Engineer: An arginine on a short helix, with a tyrosine close by, marks this site on an isochorismatase family protein from a Deltaproteobacteria bacterium. The binder is an antibody Fv.

Target: MRHANLLDRAQAALVLIDLQEGYRPALHAWERVVAASALLLRGARLLGVPLVVTEQYPRGVGHTASEVAAHFPPALTVVQKMTMSCCGAAQFMEQLRATGCRQVLVAGIETHACINQTVHDLVAAGYQVHVARDATSSRRRSDVEPAWEKMRVAGMLPTSSEQALLELVQSAEATEFKSLQRLLKETVLPPDPR

Starting design: VH: QVQLVQSGAEVKKPGSSVKVSCKASGGDFSKYGTSWVRQAPGQGLEYLGEVMLMLAVENYNKKFKGRVTITADKSTSTAYMELSSLRSEDTAVYYCARDSDDEDDPYSAMGYWGQGTMVTVSS VL: DVVMTQSPLSLPVTLGQPASISCRSSQSLLSASGINYLNWFQQRPGQSPRRLIYKASNRASGVPDRFSGSGSGTDFTLKISRVEAEDVGVYYCMQEYYVPLTFGQGTKLEIK

Structure prediction before any mutation:
């Protein structure tokens, strides 16, 4: 019997929040966040895990980072929003409910802004929420840790990109395991800048 | 409905600055971006930048970034564009334009336009 | 910066006849979600610009149905099915996918 806190590919959806080009010059650890988010997206696609993507005011903030958007499935409709919480956008909730998921795996930016508020709202709506630490950040380091601790108090489950993907694949006997292993082997997450 | 009323025409000396205002009525000022565009006599349209208060967005055309400052005041629903170190080639009509708030097309740029402000730079 | 190139720059047209204006972008304006971030504006003599078309093919509110937009990626077209006297003016395409926002050079439509 499997503990309910482990991600189950039949019940999970990946939510990628506001990882937009406008933050590239200013976000702490941009390179790591983008690499980890791309890894999560590619792994989710490999494992048949549904994807929901948001962009906040993309004309003003830019569109999703090209390194990640290059791996979008062809039929993806990106949710454009103006709210901090994704749950304030009706189209986001519509897409998320359509997945039938009970578990939400979160990546994107900013940890203290749209991530923090979305996580709280999703927990309140009855979802089990996992956040990949390596796939999120803020412009200032000082904003990351307070938000992380607050989300944890609300019941958020900490994870990482590789940890989440290994939970989703579950077994080395899975059909996709060799492809996932190749993806993990070829992906190098840059160290955080000083 | 949404109306943008700009400040009056200005005549300036080279080397000085000008600040054009754009007062918005109708709609939620903080929620929508305000862009600035200029048009020199007989010429086309040129984007200067934009401001959007809700998300603290400030975008500038880097051609003008050292000389242009775009701000907004929520309490008066007024956006401002200031251009410094004026030259004769800055003689133009300056427009403000606000994002669309149409239900089918929210936030696309320049859905509503001000009447324009003529700025003449001459010695 | 994304360069927007309009053709023709001058367009004399007989009343009642169709008109067509091309706009080419140096970068694709098609987003990953299938949206083309291309707008068309009309500026009548002595007036502020007004938006005609948004997202390449959608008419803005109050725009007559004789105006239509088409195209995707880098190549876009504005068509007027039957030119009327009130259509005299300058037409601009503009992209809003990249900052800075950039306009085409303008196409001056005149009645012969």
């Amino acid at each position: 019997m499997r503990h309910a806190n482990l991600l189950d590919r039949a019940q999970a959806a990946l939510v990628l929040i506001d990882l937009q080009e406008g933050y590239r010059p200013a976000l702490h650890a941009w390179e790591r966040v983008v690499a980890a988010s791309a890894l999560l997206l590619r792994g989710a696609r490999l494992l048949g895990v549904p994807l929901v993507v948001t962009e906040q005011y993309p004309r003003g903030v830019g569109h999703t980072a090209s390194e990640v958007a290059a791996h979008f499935p062809p039929a993806l409709t990106v949710v454009q929003k103006m709210t901090m919480s994704c749950c304030g956008a009706a189209q986001f909730m519509e897409q998320l409910r359509a997945t039938g998921c009970r578990q939400v795996l979160v990546a994107g930016i900013e940890t203290h802004a749209c991530i923090n508020q979305t996580v709280h709202d999703l927990v309140a709506a009855g979802y089990q929420v996992h956040v990949a630490r390596d796939a999120t950040s803020s412009r200032r380091r000082s904003d990351v840790e307070p938000a992380w601790e607050k989300m944890r108090v609300a019941g958020m489950l900490p994870t990482s990109s590789e940890q989440a993907l290994l939970e989703l694949v579950q077994s080395a006997e899975a059909t996709e395991f060799k492809s996932l292993q190749r993806l993990l082997k070829e992906t190098v997450l840059p160290p955080d800048p000083r | 409905q949404v109306q943008l009323v700009q400040s009056g025409a200005e005549v300036k000396k080279p080397g000085s600055s000008v600040k054009v205002s754009c007062k918005a009525s109708g709609g939620d000022f903080s929620k929508y971006g305000t862009s600035w565009v200029r048009q020199a006599p007989g010429q086309g349209l040129e984007y200067l930048g934009e401001v959007m208060l809700m998300l603290a967005v400030e975008n500038y055309n880097k051609k003008f970034k050292g000389r242009v400052t775009i701000t907004a005041d929520k309490s008066t629903s007024t956006a401002y564009m200031e251009l410094s170190s004026l030259r004769s080639e800055d003689t133009a009509v300056y427009y403000c334009a606000r994002d669309s708030d149409d239900e089918d097309d929210p936030y696309s740029a320049m859905g509503y336009w001000g009447q324009g402000t003529m700025v003449t730079v001459s010695s | 910066d994304v360069v927007m190139t309009q053709s023709p720059l001058s367009l004399p047209v007989t009343l009642g006849q169709p008109a067509s204006i091309s706009c080419r972008s140096s970068q694709s304006l098609l987003s990953a979600s299938g949206i083309n971030y291309l707008n068309w504006f009309q500026q009548r003599p002595g007036q502020s610009p007004r938006r005609l078309i948004y997202k390449a093919s959608n008419r803005a509110s109050g725009v007559p149905d004789r105006f239509s937009g088409s195209g995707s990626g880098t190549d876009f077209t504005l068509k007027i099915s039957r030119v009327e006297a009130e259509d005299v003016g300058v037409y601009y395409c503009m992209q809003e996918y990249y900052v800075p926002l950039t306009f085409g050079q303008g196409t001056k439509l005149e009645i012969k």

Analyst: Every structure and outcome here is a model's prediction, plausible but unconfirmed by measurement. H: and L: mark the binder's heavy and light chains, target residues have no prefix, and numbering is sequential along each chain. Each variant is compared with the parent sequence, the best design so far.

Engineer: L:Ala32 in CDR-L1 rests against Phe72. What does L:A32I do?

Analyst: It is predicted to be very harmful, and the antibody has no reliable placement on the target. The space beside Phe72 probably suits a methyl group better than a branched side chain.

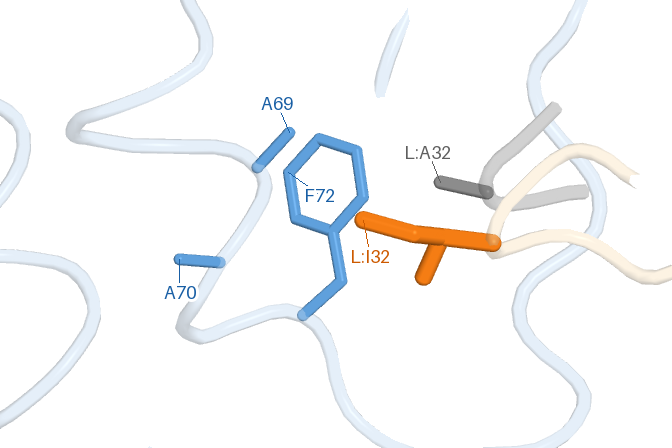
L:A32I is shown near Ala69, Ala70 and Phe72, with the old side chain gray, the new one orange and target residues blue. Throughout, dashed lines are the polar contacts of just the one model drawn; the text counts only contacts that most of the models share.

Engineer: H:Met52 in CDR-H2 lies against Tyr57. How about H:M52R?

Analyst: That ranks far lower, with no dependable bound arrangement. Arginine likely disturbs a nonpolar contact while bringing positive charge near the target's Arg59.

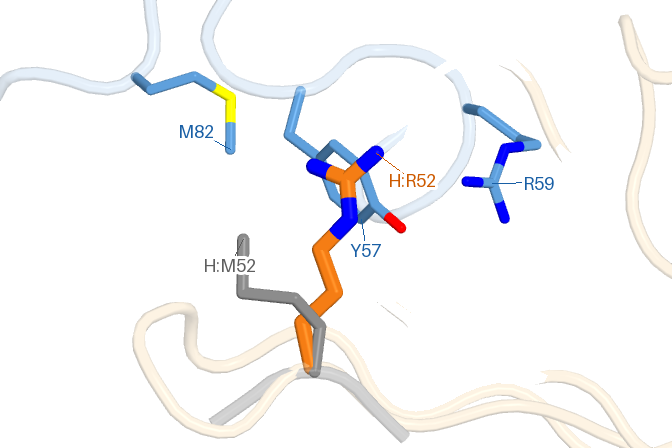
H:M52R is overlaid on the parent's pose beside Tyr57, Arg59 and Met82.

Engineer: H:Glu50, also in CDR-H2, hydrogen bonds to Tyr57 and forms a salt bridge with Arg59. What happens with H:E50I?

Analyst: A large predicted loss, and the docking becomes uncertain. Isoleucine can make neither polar interaction, which is the likely cost.

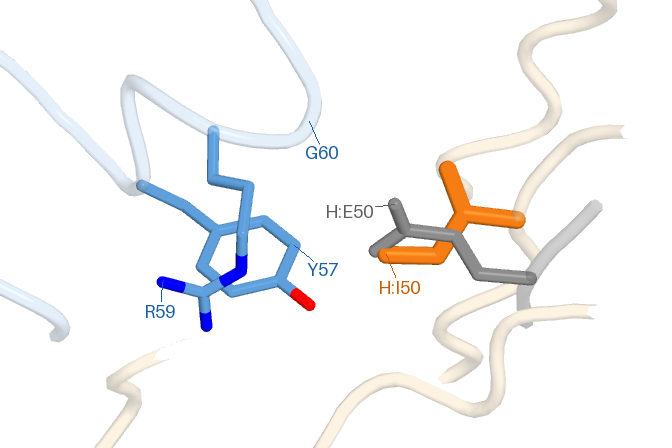
H:E50I appears with Tyr57, Arg59 and Gly60.

Engineer: Back at the methionine touching Tyr57, what about H:M52L?

Analyst: It is predicted to be harmless, ranking about level, so the parent sequence stays. Leucine keeps Tyr57 and adds Met82, which H:Leu55 now also reaches, while L:Ala32 picks up Ala69. Set beside the arginine result, this suggests that a medium nonpolar side chain suffices, with no evident benefit from the extra contacts.

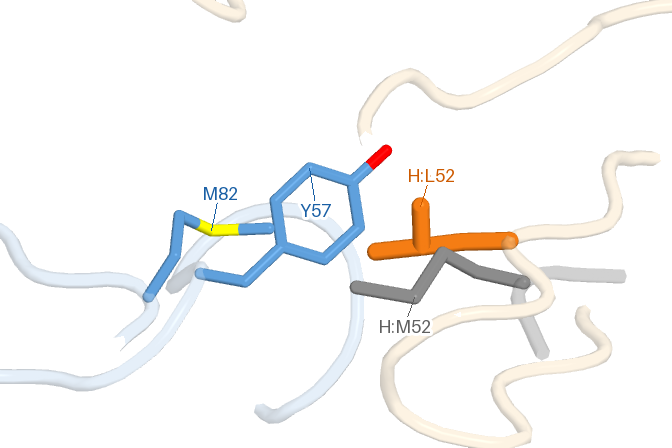
H:M52L is drawn beside Tyr57 and Met82.

Engineer: And H:E50Y, again replacing the partner of Tyr57 and Arg59?

Analyst: Predicted binding is much weaker, and no trustworthy complex emerges. Tyrosine can hydrogen bond, but it is bulky and, like isoleucine, neutral. Both results point to a need for negative charge beside Arg59.

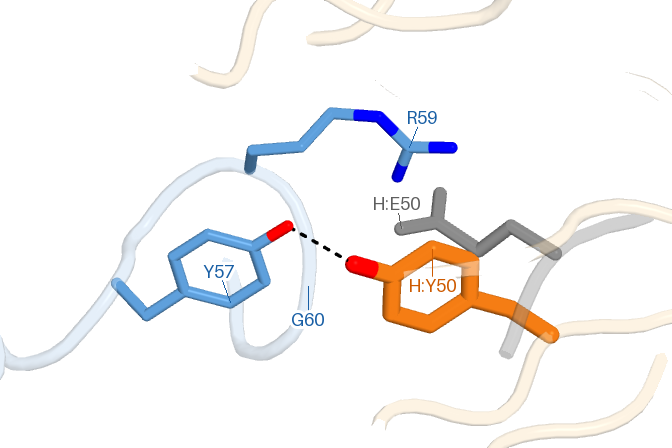
H:E50Y is shown with Tyr57, Arg59 and Gly60.

Engineer: H:Ala109 in CDR-H3 sits against Arg59. How does H:A109Q fare?

Analyst: It is predicted to be severely damaging, leaving the binding geometry unresolved. The longer glutamine may intrude on the space the arginine occupies.

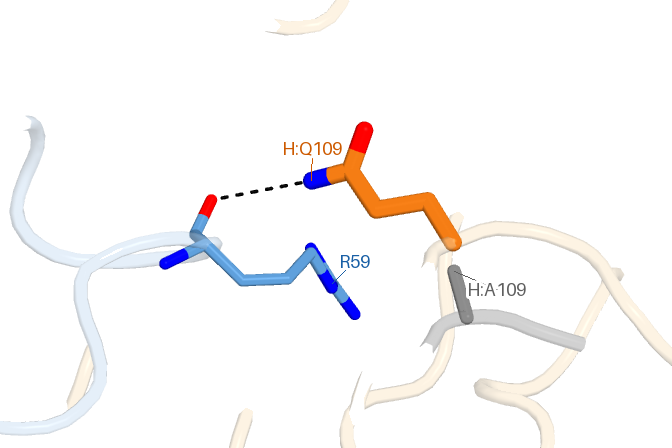
H:A109Q appears next to Arg59.

Engineer: Consider H:S35N + H:E50N + L:S33V + L:Y97L. Besides the glutamate, this replaces H:Ser35, which grazes Arg59, L:Ser33, which meets Thr77 and Val78, and L:Tyr97, which leans on His63.

Analyst: The variant ranks far lower and cannot be placed reliably. Losing the charge of H:Glu50 could be enough, given the earlier results, but the swaps' effects cannot be separated.

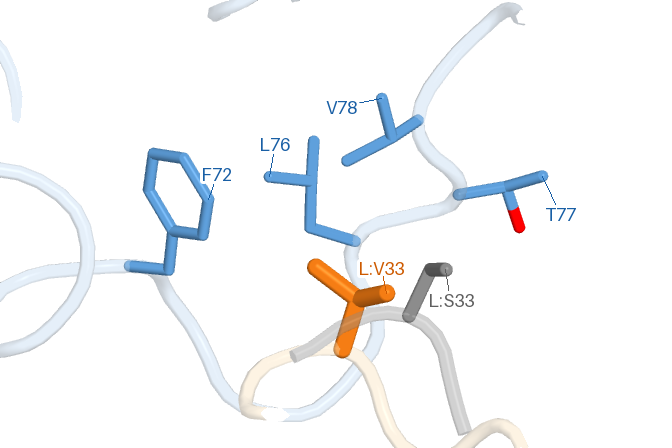
L:S33V is drawn with Phe72, Leu76, Thr77 and Val78.

Engineer: What of H:D99Y + H:Y107R + H:S108N + L:A32V? In CDR-H3, H:Asp99 hydrogen bonds to Tyr57 and pairs with the charge of Arg59. H:Tyr107 touches Tyr57 and Met82, with a backbone hydrogen bond to Arg59, and H:Ser108 brushes Arg59. L:Ala32 meets Phe72.

Analyst: A large predicted loss, with no credible pose. Removing an acid and adding a base near Arg59 looks unfavorable, and valine may crowd Phe72, but no swap can be singled out.

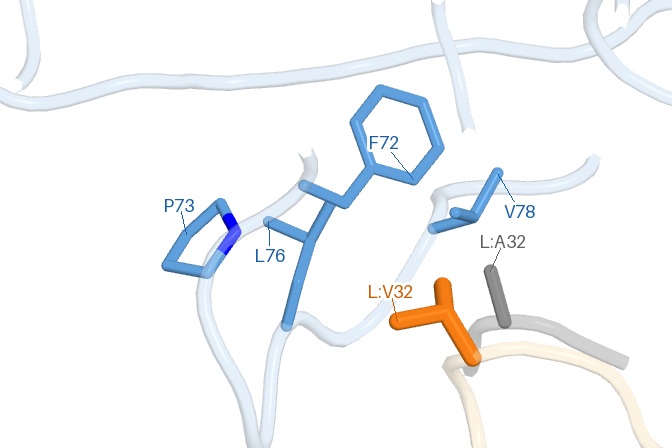
L:A32V is shown with Phe72, Pro73, Leu76 and Val78.

Engineer: H:Gly33 in CDR-H1 only skims Tyr57. What does H:G33E do?

Analyst: It is predicted to be harmful, though less severely, and its placement is doubtful. There may be too little room for a side chain beside Tyr57.

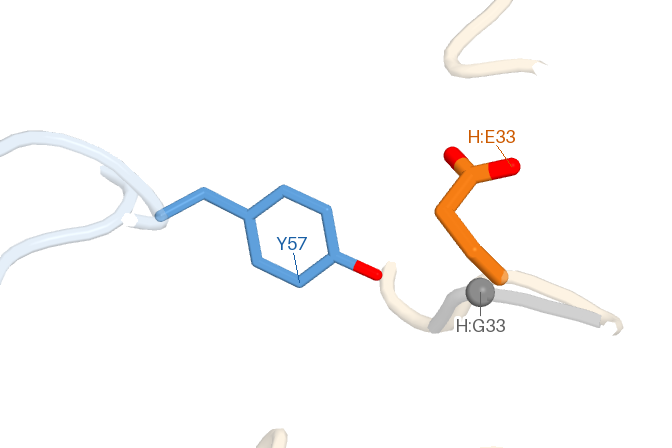
H:G33E is superimposed on the parent's pose near Tyr57.

Engineer: H:Met110 in CDR-H3 has no consistent contact with the target. What about H:M110L?

Analyst: A large predicted gain, and this becomes the parent sequence. Leucine also stays off the target, but L:Ser33 now hydrogen bonds with the backbone of Leu76 and Val78 instead of packing against Val78. The bond from H:Glu50 to Tyr57 disappears, as does a salt bridge from L:Glu96 to Arg59. The effect seems indirect, perhaps through the seating of CDR-H3 against the light chain; the contacts alone don't explain its size.

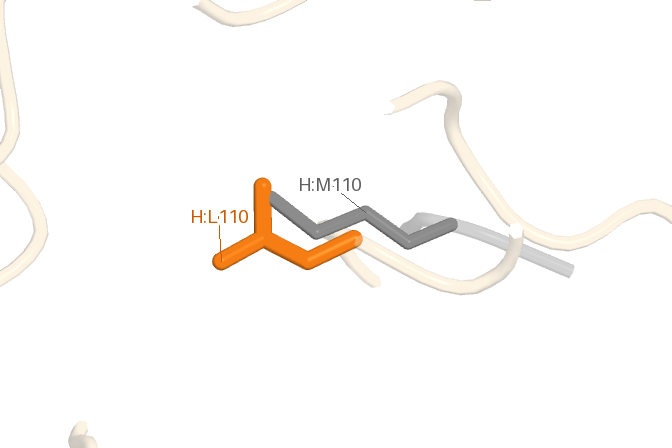
H:M110L is shown with no target residue near enough to draw.

Engineer: L:Pro100 in CDR-L3 also lacks a lasting target contact. How does L:P100I compare?

Analyst: It is predicted to be helpful and is carried forward. Isoleucine makes no steady contact either, but neighboring L:Val99 gains a backbone hydrogen bond to Arg59 and settles against Gly60, and H:Glu50 regains Tyr57. H:Asp99 loses its salt bridge, and L:Ser33 its backbone-to-backbone bond with Leu76. Removing proline's constraint plausibly lets the loop fit the helix more closely.

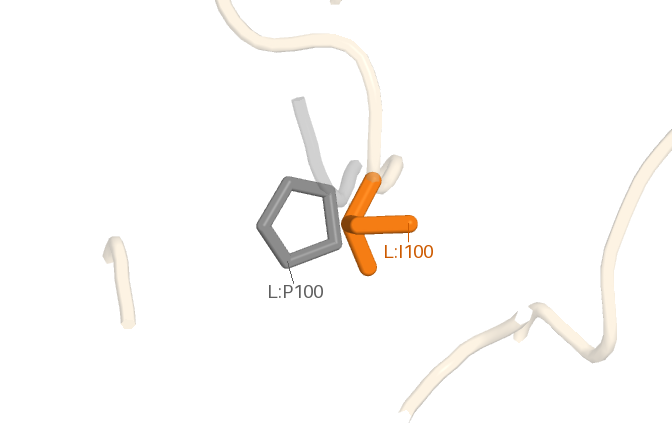
L:P100I appears without any target residue in drawing range.

Engineer: Take H:V57I + H:D99E + L:G34R + L:Y98F. H:Val57 contacts Tyr57 and Gly60, and H:Asp99 touches and hydrogen bonds to Tyr57. L:Gly34 has no regular partner, and L:Tyr98 just reaches Arg59.

Analyst: Predicted binding is stronger, so all four swaps join the parent sequence. H:Ile57, H:Glu99 and L:Phe98 keep their predecessors' contacts, and L:Arg34 grazes Pro74. H:Leu55 lets go of Gln56, and L:Ser33 loses its remaining bond to Leu76. Slightly larger side chains of unchanged chemistry may fit better around Tyr57, but the credit belongs to the group.

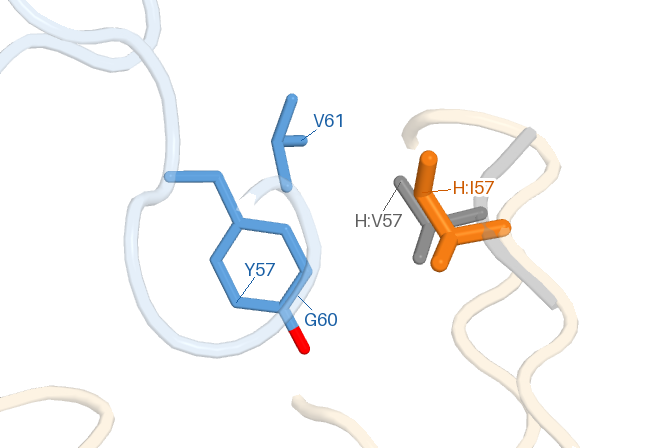
H:V57I is drawn with Tyr57, Gly60 and Val61.

Engineer: L:Ser33 still hydrogen bonds to the Val78 backbone. What follows from L:S33Y?

Analyst: It ranks lower, so serine stays. Tyrosine hydrogen bonds to Glu55 and His63 and lies against Glu55, Phe72 and Val78, while L:Ala32 reaches Ala69. These additions apparently fail to repay the lost backbone bond or the cost of fitting a ring.

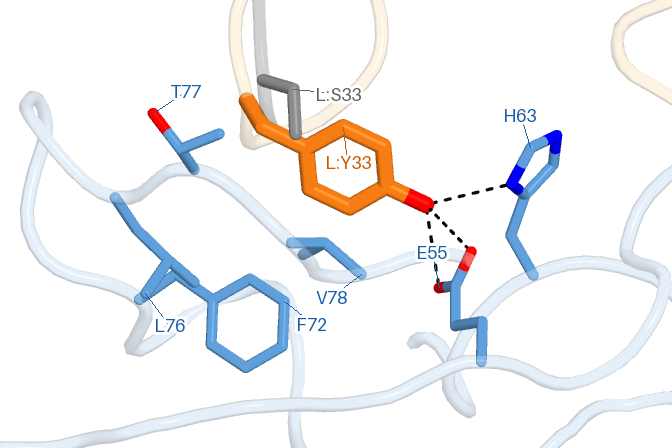
L:S33Y is shown among Glu55, His63, Phe72, Leu76, Thr77 and Val78.

Engineer: How about H:M52L + H:L55S + H:I57M + L:V99Q? All three heavy-chain residues touch Tyr57, and H:Ile57 also meets Gly60. L:Val99 rests on Gly60 and Val61, with its backbone bond to Arg59.

Analyst: Predicted binding is weaker, and the parent sequence stands. H:Leu52 contacts Tyr57 and Gly60, but H:Ser55 only brushes the target, and H:Met57 moves to Gly22, Tyr23 and Val61. L:Gln99 bonds to the backbones of Gly22 and Gly60 and lies along Gly60 to Gly62. H:Glu99 and H:Tyr107 gain polar contacts with Arg59, and L:Ala32 with Val78, while H:Glu50 loses its Tyr57 bond and L:Leu101 leaves Arg59. Thinner nonpolar cover on Tyr57 may be responsible. H:M52L alone is predicted to be tolerated in the starting design, which casts suspicion on the other swaps without isolating any.

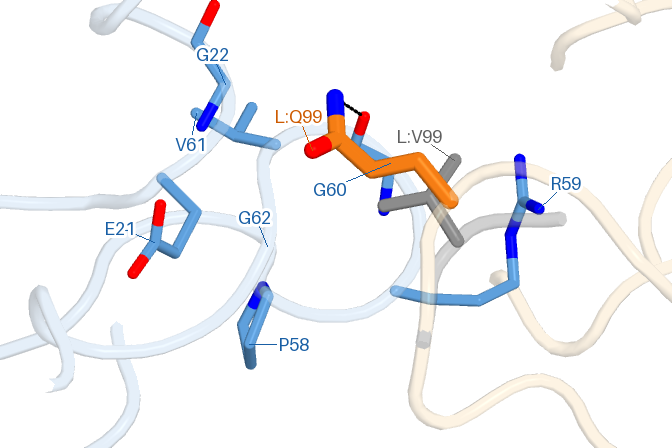
L:V99Q appears with Glu21, Gly22 and the stretch from Pro58 to Gly62.

Engineer: Which design ranks highest overall?

Analyst: The one carrying H:V57I + H:D99E + H:M110L + L:G34R + L:Y98F + L:P100I. It ranks far higher than the start, and its interface is predicted with confidence.

Final design: VH: QVQLVQSGAEVKKPGSSVKVSCKASGGDFSKYGTSWVRQAPGQGLEYLGEVMLMLAIENYNKKFKGRVTITADKSTSTAYMELSSLRSEDTAVYYCARESDDEDDPYSALGYWGQGTMVTVSS VL: DVVMTQSPLSLPVTLGQPASISCRSSQSLLSASRINYLNWFQQRPGQSPRRLIYKASNRASGVPDRFSGSGSGTDFTLKISRVEAEDVGVYYCMQEYFVILTFGQGTKLEIK

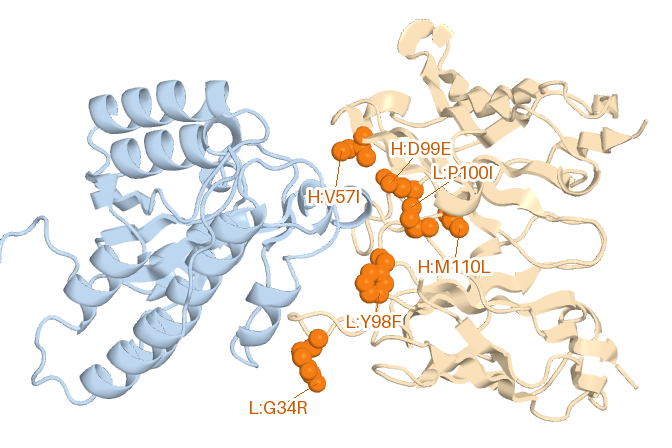
The whole final complex shows the target in pale blue, the binder in pale orange and the side chains changed from the start as orange spheres.

Engineer: What does this target want from a binder?

Analyst: The predictions favor acids facing Tyr57 and Arg59, with H:Glu50 engaging both and H:Glu99 bonding to Tyr57. Around them they favor nonpolar and aromatic cover: H:Met52 or a leucine there, H:Leu55, H:Ile57 and H:Tyr107 on Tyr57, H:Met54 on Met82, and L:Val99 and L:Leu101 along the helix. L:Tyr37 and L:Tyr97 meet His63, while small residues suit L:32 beside Phe72 and L:33, where serine bonds to the Val78 backbone.

Just behind the interface, they favor leucine at H:110 and isoleucine at L:100, probably for loop shape. They argue against neutralizing H:50, placing arginine at H:52, or adding bulk at H:33, H:109, L:32 or L:33.